Hydrogenase-4 component J and a nanobody: what each swap does at the interface

The residue to know on this target is an arginine on a helix, right beside a phenylalanine. That gives a binder a positive charge and a greasy aromatic side chain as neighbors. Nearby lie a lysine, an acidic strand residue and more arginines. The target is hydrogenase-4 component J from Bacteria, and the binder is a nanobody. Structures and verdicts alike are computed: whether a swap helps, hurts or leaves binding alone is a model's call, not a measurement.

Target sequence: MNGDIVFYRLNAKIMERDGDIPADAKQVIYYSLAIGHHVGVFDCFKPVLRCSGDFYQRLVTALPEGEARRKLDGIHRFGEITIDRSHTELLGAAIDQVSPALDSESADWLRELGTSLAAIEAEPAIYLMGRRL
Starting nanobody: EVQLVESGGGTVQPGGSLRLSCEVSGTGITVLGAGWDRQAPGKQRELVATIRDGRPNNYADSVKGRFAISRDKDKNTVYLEMNNLKPEDTAVYYCDVFLRREGGIADFTSWGQGTQVTVSS

Here is the predicted structure of the unmutated complex.
Amino acid sequence: MNGDIVFYRLNAKIMERDGDIPADAKQVIYYSLAIGHHVGVFDCFKPVLRCSGDFYQRLVTALPEGEARRKLDGIHRFGEITIDRSHTELLGAAIDQVSPALDSESADWLRELGTSLAAIEAEPAIYLMGRRL
Amino acid sequence: EVQLVESGGGTVQPGGSLRLSCEVSGTGITVLGAGWDRQAPGKQRELVATIRDGRPNNYADSVKGRFAISRDKDKNTVYLEMNNLKPEDTAVYYCDVFLRREGGIADFTSWGQGTQVTVSS
Repeated sequence: MNGDIVFYRLNAKIMERDGDIPADAKQVIYYSLAIGHHVGVFDCFKPVLRCSGDFYQRLVTALPEGEARRKLDGIHRFGEITIDRSHTELLGAAIDQVSPALDSESADWLRELGTSLAAIEAEPAIYLMGRRL
Repeated sequence: EVQLVESGGGTVQPGGSLRLSCEVSGTGITVLGAGWDRQAPGKQRELVATIRDGRPNNYADSVKGRFAISRDKDKNTVYLEMNNLKPEDTAVYYCDVFLRREGGIADFTSWGQGTQVTVSS
């Protein structure tokens, strides 16, 4: 569990932003959600993707050099990232470019990320937050 | 629009010190974090140090104990203190910032033009 990367699907229409949560409370809340515990109103933060830190780094390194790779590397650089509609085309294009050259596990994980990008396209109030547990 | 101005580079002898500065300007933005990368001739760009929420997050192994990143929120400026400099530290150093636009949800990065650091005897 510790060291894993988890992406959460949030909805700005339900809870405007997670940024108002104190930093020490964020760690406990997101960890609890990742292991399936109920955390009251924060149950609306849905963990939708998970992998080990090593797996995630291999995925990031496999992406073409450029803005998409740099965006996803933000978890390593800064601890967490937030993805909304402004990034869906960028990330989608990078996923499509690299997926044919990847092993099936990596390609399947990126396809699941693509599912969340499509959800954002359909409803721009949806966004993702990715962080290390 | 976000603008980054790096300064503080120069030529120093081995064992010397420099302090790099990166002033961040722009309207309608919140700076969440910042970092420094470097690129030596013929090499790939590498992460040197990052800071988020006023706390250092990462250092490259090659600079641990010698470099320190910090941020002055009042001046909207990011610093890299470089001590005990070595010839292998010679590179162009780039400031990057991790920011969010007012009214937006997603984070973005922006990069400066770079400042040259040369360590030679």

Numbers run sequentially along each chain. The arginine is R77 and the phenylalanine F78. In the starting model, binder D37 and D96 form salt bridges with R77, T50 and F98 sit against F78, R52 pairs with E80, and D107 pairs with K71. This start is the first current lead.

The first mutant is T50I+A106L, one swap in CDR2 and one in CDR3. It is strongly disfavored by the calculation, so the lead stays. T50 had hydrogen-bonded to R77's backbone and rested on R77 and F78; A106 had met D84. The mutant has no dependable pose, so its new contacts can't be read. Isoleucine can't make T50's side-chain hydrogen bond, which may contribute, but the two swaps aren't separated here.

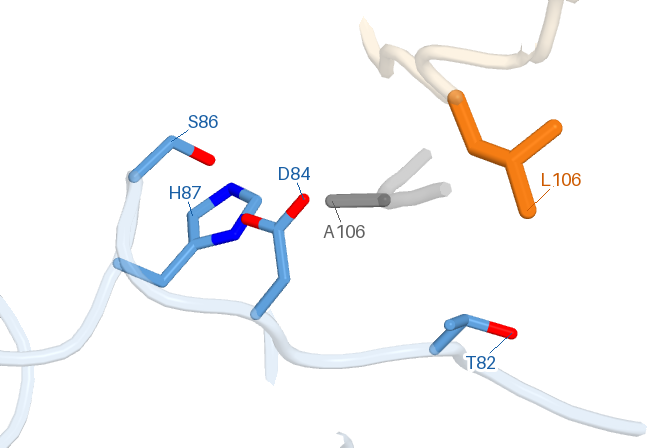
A106L, laid onto the earlier pose, with target residues T82, D84, S86 and H87. Only one of the repeated predictions is pictured each time, with dashes for its possible hydrogen bonds; the discussion ignores those that don't recur across predictions.

Now N57S+D107G, in CDR2 and CDR3. Strongly disfavored by the calculation; the lead stands. N57's side chain had bonded to the backbone of H76 and R77, while D107 had held K71 by a salt bridge and touched I81 and T82. Again the model finds no reliable placement. Glycine has no side chain to carry D107's charge, a likely part of the problem.

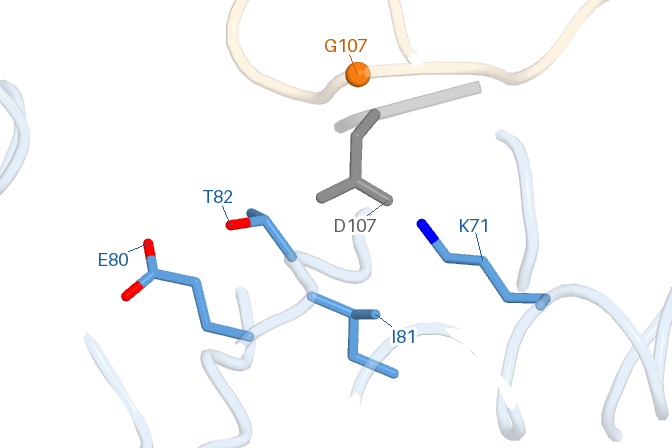
D107G, laid onto the earlier pose, with target residues K71, E80, I81 and T82.

The same two positions change in N57D+D107M. This mutant, too, is strongly disfavored by the calculation and is dropped. The contacts at stake are the same, and no trustworthy pose replaces them. Methionine has bulk but no charge for K71, so it plausibly fails to stand in for the aspartate, though N57D may also matter.

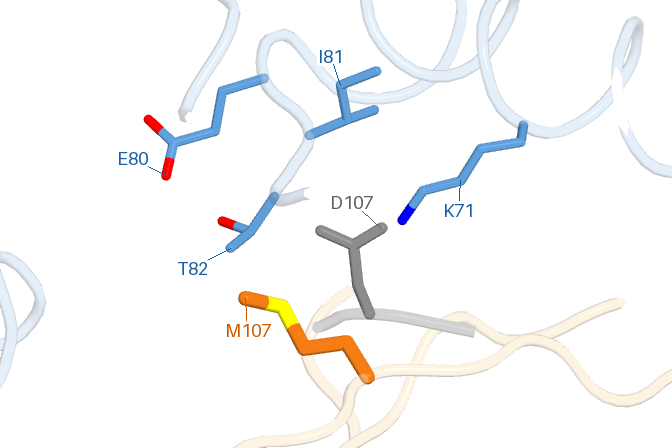
D107M, laid onto the earlier pose, with target residues K71, E80, I81 and T82.

R100Q+F108H swaps two CDR3 residues. The calculation strongly disfavors it, and the current lead is kept. Before the swaps, R100 only grazed R17 and F108 only grazed H87. Those light contacts don't explain so large a drop, and the mutant's pose is too uncertain to help.

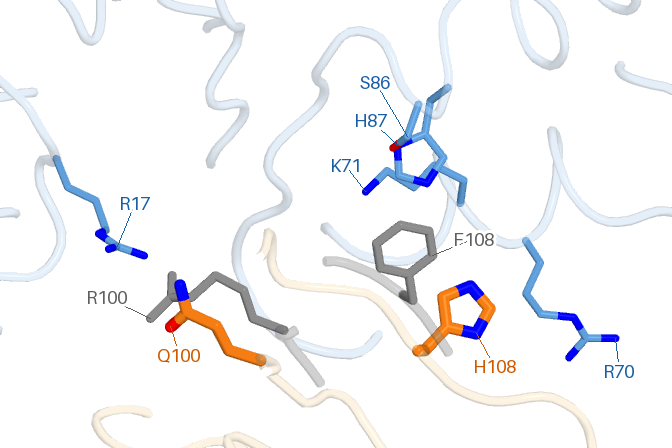
R100Q and F108H, laid onto the earlier pose, with target residues R17, R70, K71, S86 and H87.

D107Q tests the CDR3 aspartate alone. It is strongly disfavored by the calculation, so the lead doesn't move. Glutamine is polar but neutral, and it is longer than aspartate. Losing the negative charge that faces K71 is the simplest likely reason, though without a dependable pose the new contacts remain unknown.

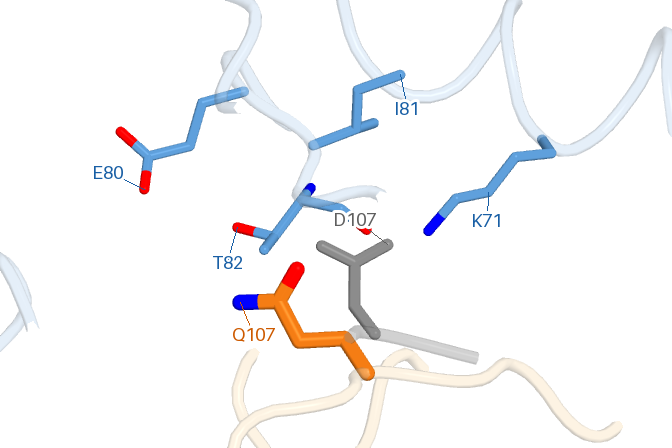
D107Q, laid onto the earlier pose, with target residues K71, E80, I81 and T82.

R52H+R100K pairs a CDR2 swap with a CDR3 one. The calculation calls it neutral, and the current lead is retained. R52 had a salt bridge with E80 and side-chain hydrogen bonds to the backbone of F78 and E80; H52 keeps only its contact with F78. K100 still puts a positive charge near R17. Elsewhere, I105 gains a backbone hydrogen bond to T82 and touches D84, and A106 reaches I83. Those gains may offset the losses.

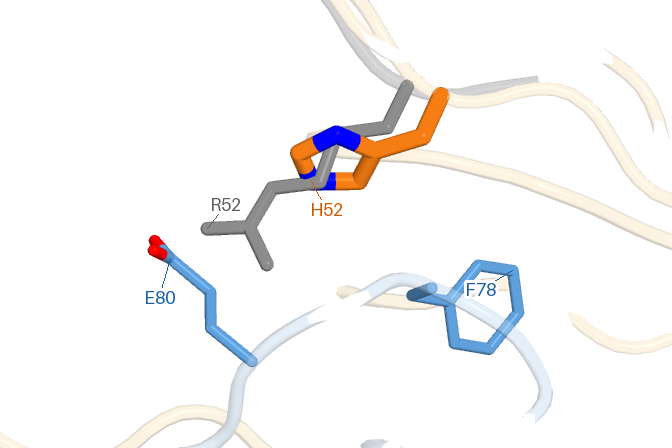
R52H beside target residues F78 and E80.

F98Y adds a hydroxyl to a CDR3 aromatic. It is disfavored by the calculation, and the lead stays put. F98 rested on F78; Y98 still does, and also meets G74 and I81 and hydrogen-bonds to K71's backbone. I105 gains A12, and D107 gains a backbone bond to T82. Against that, A106 loses its backbone bond to D84. More contacts with a worse verdict means the contact list doesn't really explain this one.

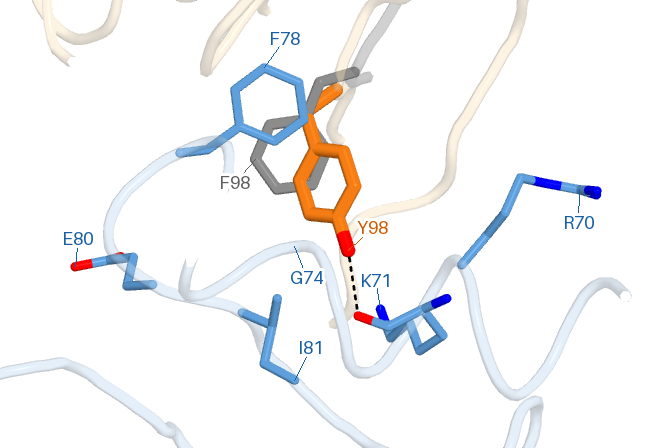
F98Y with target residues R70, K71, G74, F78, E80 and I81.

G35D puts an aspartate in CDR1, where a glycine lies lightly against F78. The calculation strongly disfavors it; the lead is unchanged. No reliable pose emerges. The likely trouble is a charged side chain arriving next to a greasy ring, where before there was no side chain at all.

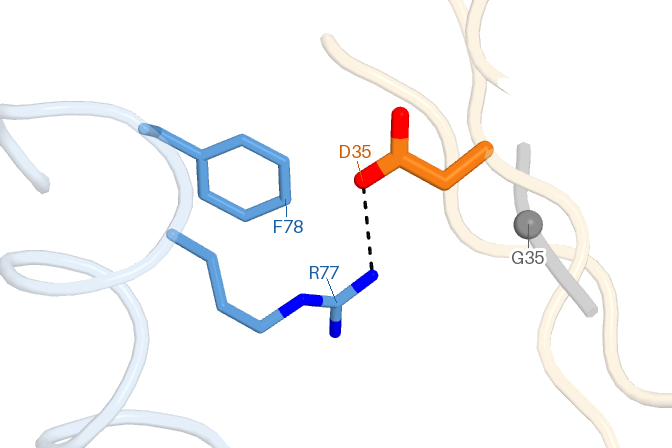
G35D, laid onto the earlier pose, with target residues R77 and F78.

R52Y revisits the CDR2 arginine on its own. It is neutral by the calculation and isn't carried forward. The salt bridge with E80 goes, but Y52 lies against F78 and E80 and hydrogen-bonds to E80. G104 loses its backbone bond to R17. Tyrosine, both aromatic and polar, can plausibly serve both neighbors about as well as arginine.

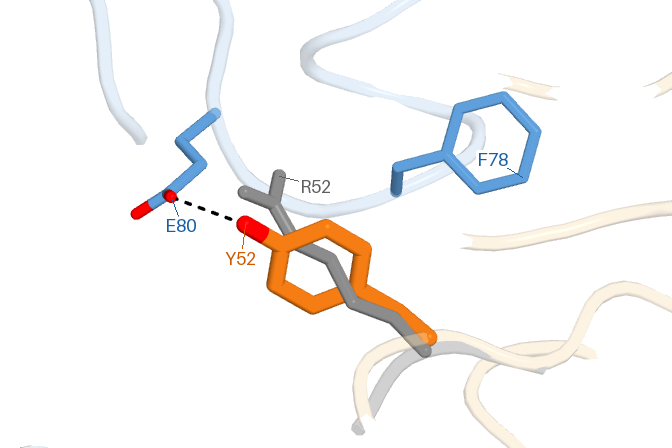
R52Y beside target residues F78 and E80.

A106G trims a CDR3 alanine to glycine. It is favored by the calculation and becomes the current lead. A106 had touched D84 and bonded to it through its backbone. G106 keeps the backbone bond and gives up the side-chain contact, while neighboring I105 now rests on D84. A smaller residue probably leaves more room here.

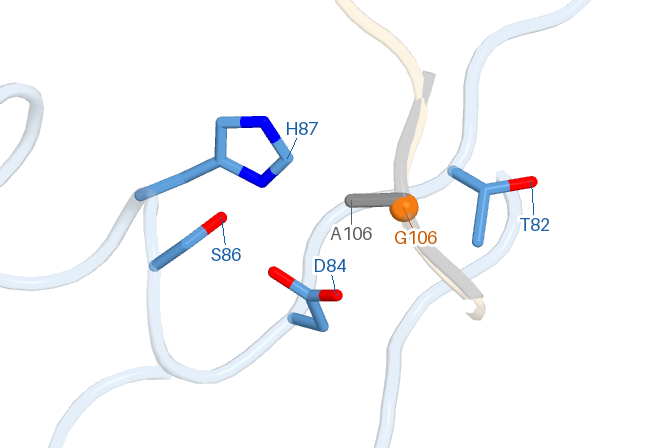
A106G with target residues T82, D84, S86 and H87.

T50N, in CDR2, is built on that new lead. It is disfavored by the calculation, so A106G remains the lead. N50 keeps the side-chain hydrogen bond to R77's backbone but no longer rests on R77 or F78. L47 also loses its contact with R77, and N57 and N58 lose bonds to the backbone of R77 and H76. Asparagine is bulkier and more polar than threonine, which may suit this greasy patch less well.

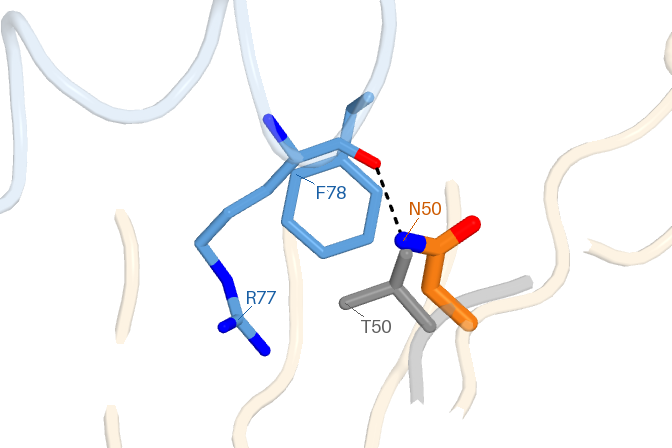
T50N beside target residues R77 and F78.

T30I+R55W combines a CDR1 swap with a CDR2 one. The calculation favors it, and the pair joins A106G in the current lead. Neither original residue had a steady contact, and I30 still has none. W55 covers G79, E80 and R131, while N57 and N58 lose their bonds to the R77 and H76 backbone. A large neutral ring is plausibly an easier neighbor for R131 than another arginine, but the swaps were not tested apart.

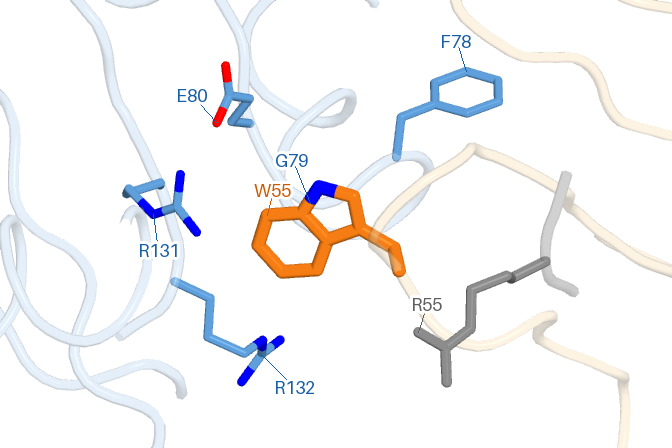
R55W, with the old binder laid onto the new pose, near target residues F78, G79, E80, R131 and R132.

D96N+G104L makes two CDR3 swaps. It is neutral by the calculation, and the lead is kept. N96 loses the salt bridge with R77 and just brushes R77 and F78; L104 keeps the backbone bond to R17. W111 now reaches R77. Since D37 still pairs with R77, the arginine keeps one negative partner, which may soften the loss.

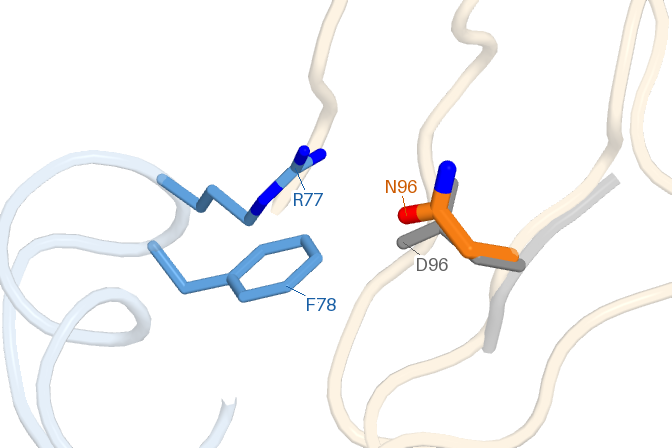
D96N beside target residues R77 and F78.

F98L+L99Y changes two CDR3 neighbors. It is favored by the calculation and both swaps are carried forward. F98 had rested on F78 and I81; L98 keeps only F78. Residue 99 has no steady contact before or after, and F108 now sits against H87. Leucine is smaller yet still greasy, which plausibly suits F78, but the pair can't be split into separate credits.

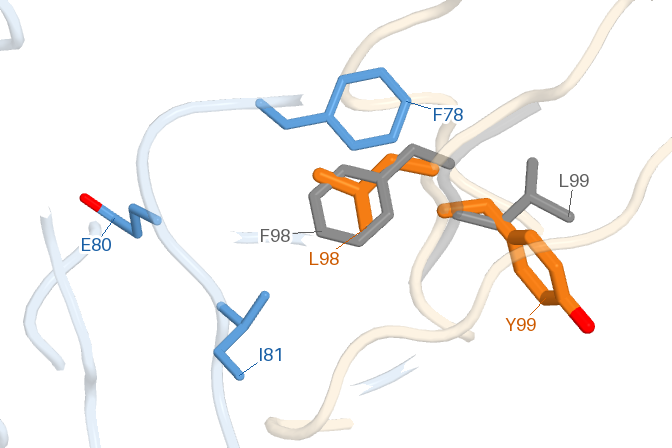
F98L and L99Y with target residues F78, E80 and I81.

D107S returns to the CDR3 aspartate. It is disfavored by the calculation, and the current lead holds. S107 keeps hydrogen bonds to K71 and T82 but loses the salt bridge with K71, the backbone bond to H87 and the contact with I81. W55 trades R132 for E80, and I105 gains backbone bonds to T82 and D84. Serine is polar but uncharged, so the missing charge is again the likely cost.

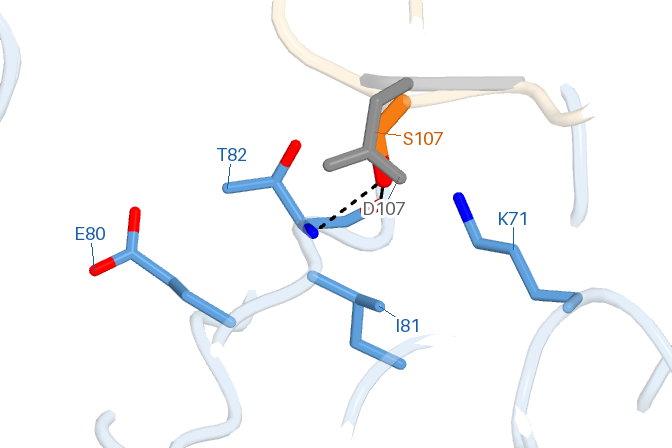
D107S with target residues K71, E80, I81 and T82.

N57L+R100K touches CDR2 and CDR3. Neutral by the calculation; not adopted. Position 57 has no steady contact either way. R100 had brought its positive charge near R17, and K100 has no steady contact. L47 regains R77. Little changes at the interface, in line with the verdict.

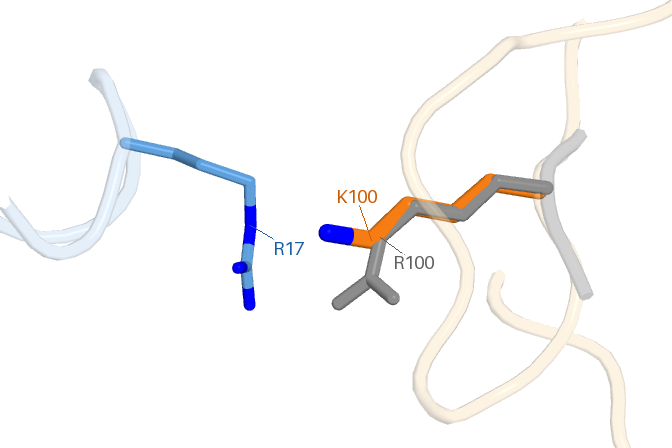
R100K beside target residue R17.

N57L+R101Y keeps the CDR2 swap and changes another CDR3 arginine. This is also neutral by the calculation, leaving the lead as it was. Neither position has a steady contact before or after, and L47 again meets R77. Nothing here argues for a shift in predicted binding.

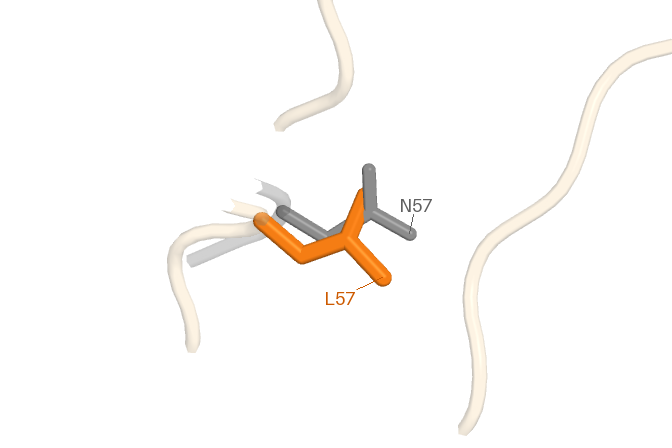
N57L, with no target residue close enough to be drawn.

The best design overall is therefore the start plus A106G, T30I+R55W and F98L+L99Y. It is strongly favored by the calculation over the start, with a confidently modelled interface.

Final nanobody: EVQLVESGGGTVQPGGSLRLSCEVSGTGIIVLGAGWDRQAPGKQRELVATIRDGWPNNYADSVKGRFAISRDKDKNTVYLEMNNLKPEDTAVYYCDVLYRREGGIGDFTSWGQGTQVTVSS

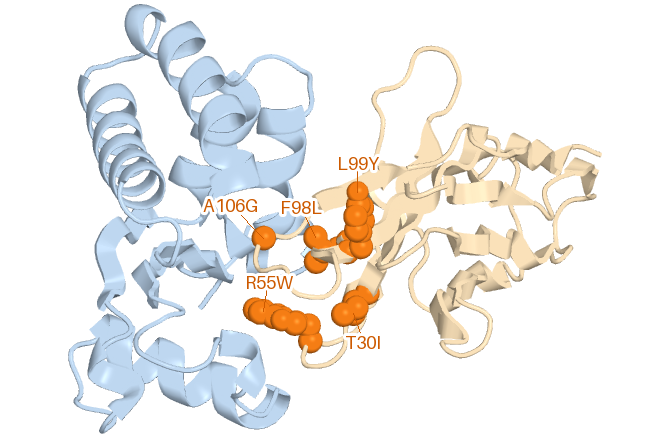
The whole final complex, target pale blue and binder pale orange, with side chains that differ from the start as orange spheres.

So what do the predictions favor against this target? Above all, an aspartate at 107 facing K71: glutamine and serine each fare worse alone, and glycine and methionine fail in pairs. Keep T50, small and able to hydrogen-bond, against R77 and F78; asparagine alone is worse. Keep 106 tiny, since glycine beats alanine. At 98, put something greasy against F78: leucine does well alongside L99Y, while tyrosine does not. A tryptophan at 55 looks good over G79 and R131, with the caveat that T30I came along. Acidic D37 and D96 suit R77, though D96N is tolerated in company with G104L. Position 52 is flexible: tyrosine matches arginine, and histidine does so in a pair. Positions 57, 100 and 101 have tolerated some swaps in pairs, so they look like places to adjust other properties. Avoid a charged side chain at 35, and be wary of changing R100 and F108 together as R100Q+F108H, a failure the contacts leave unexplained.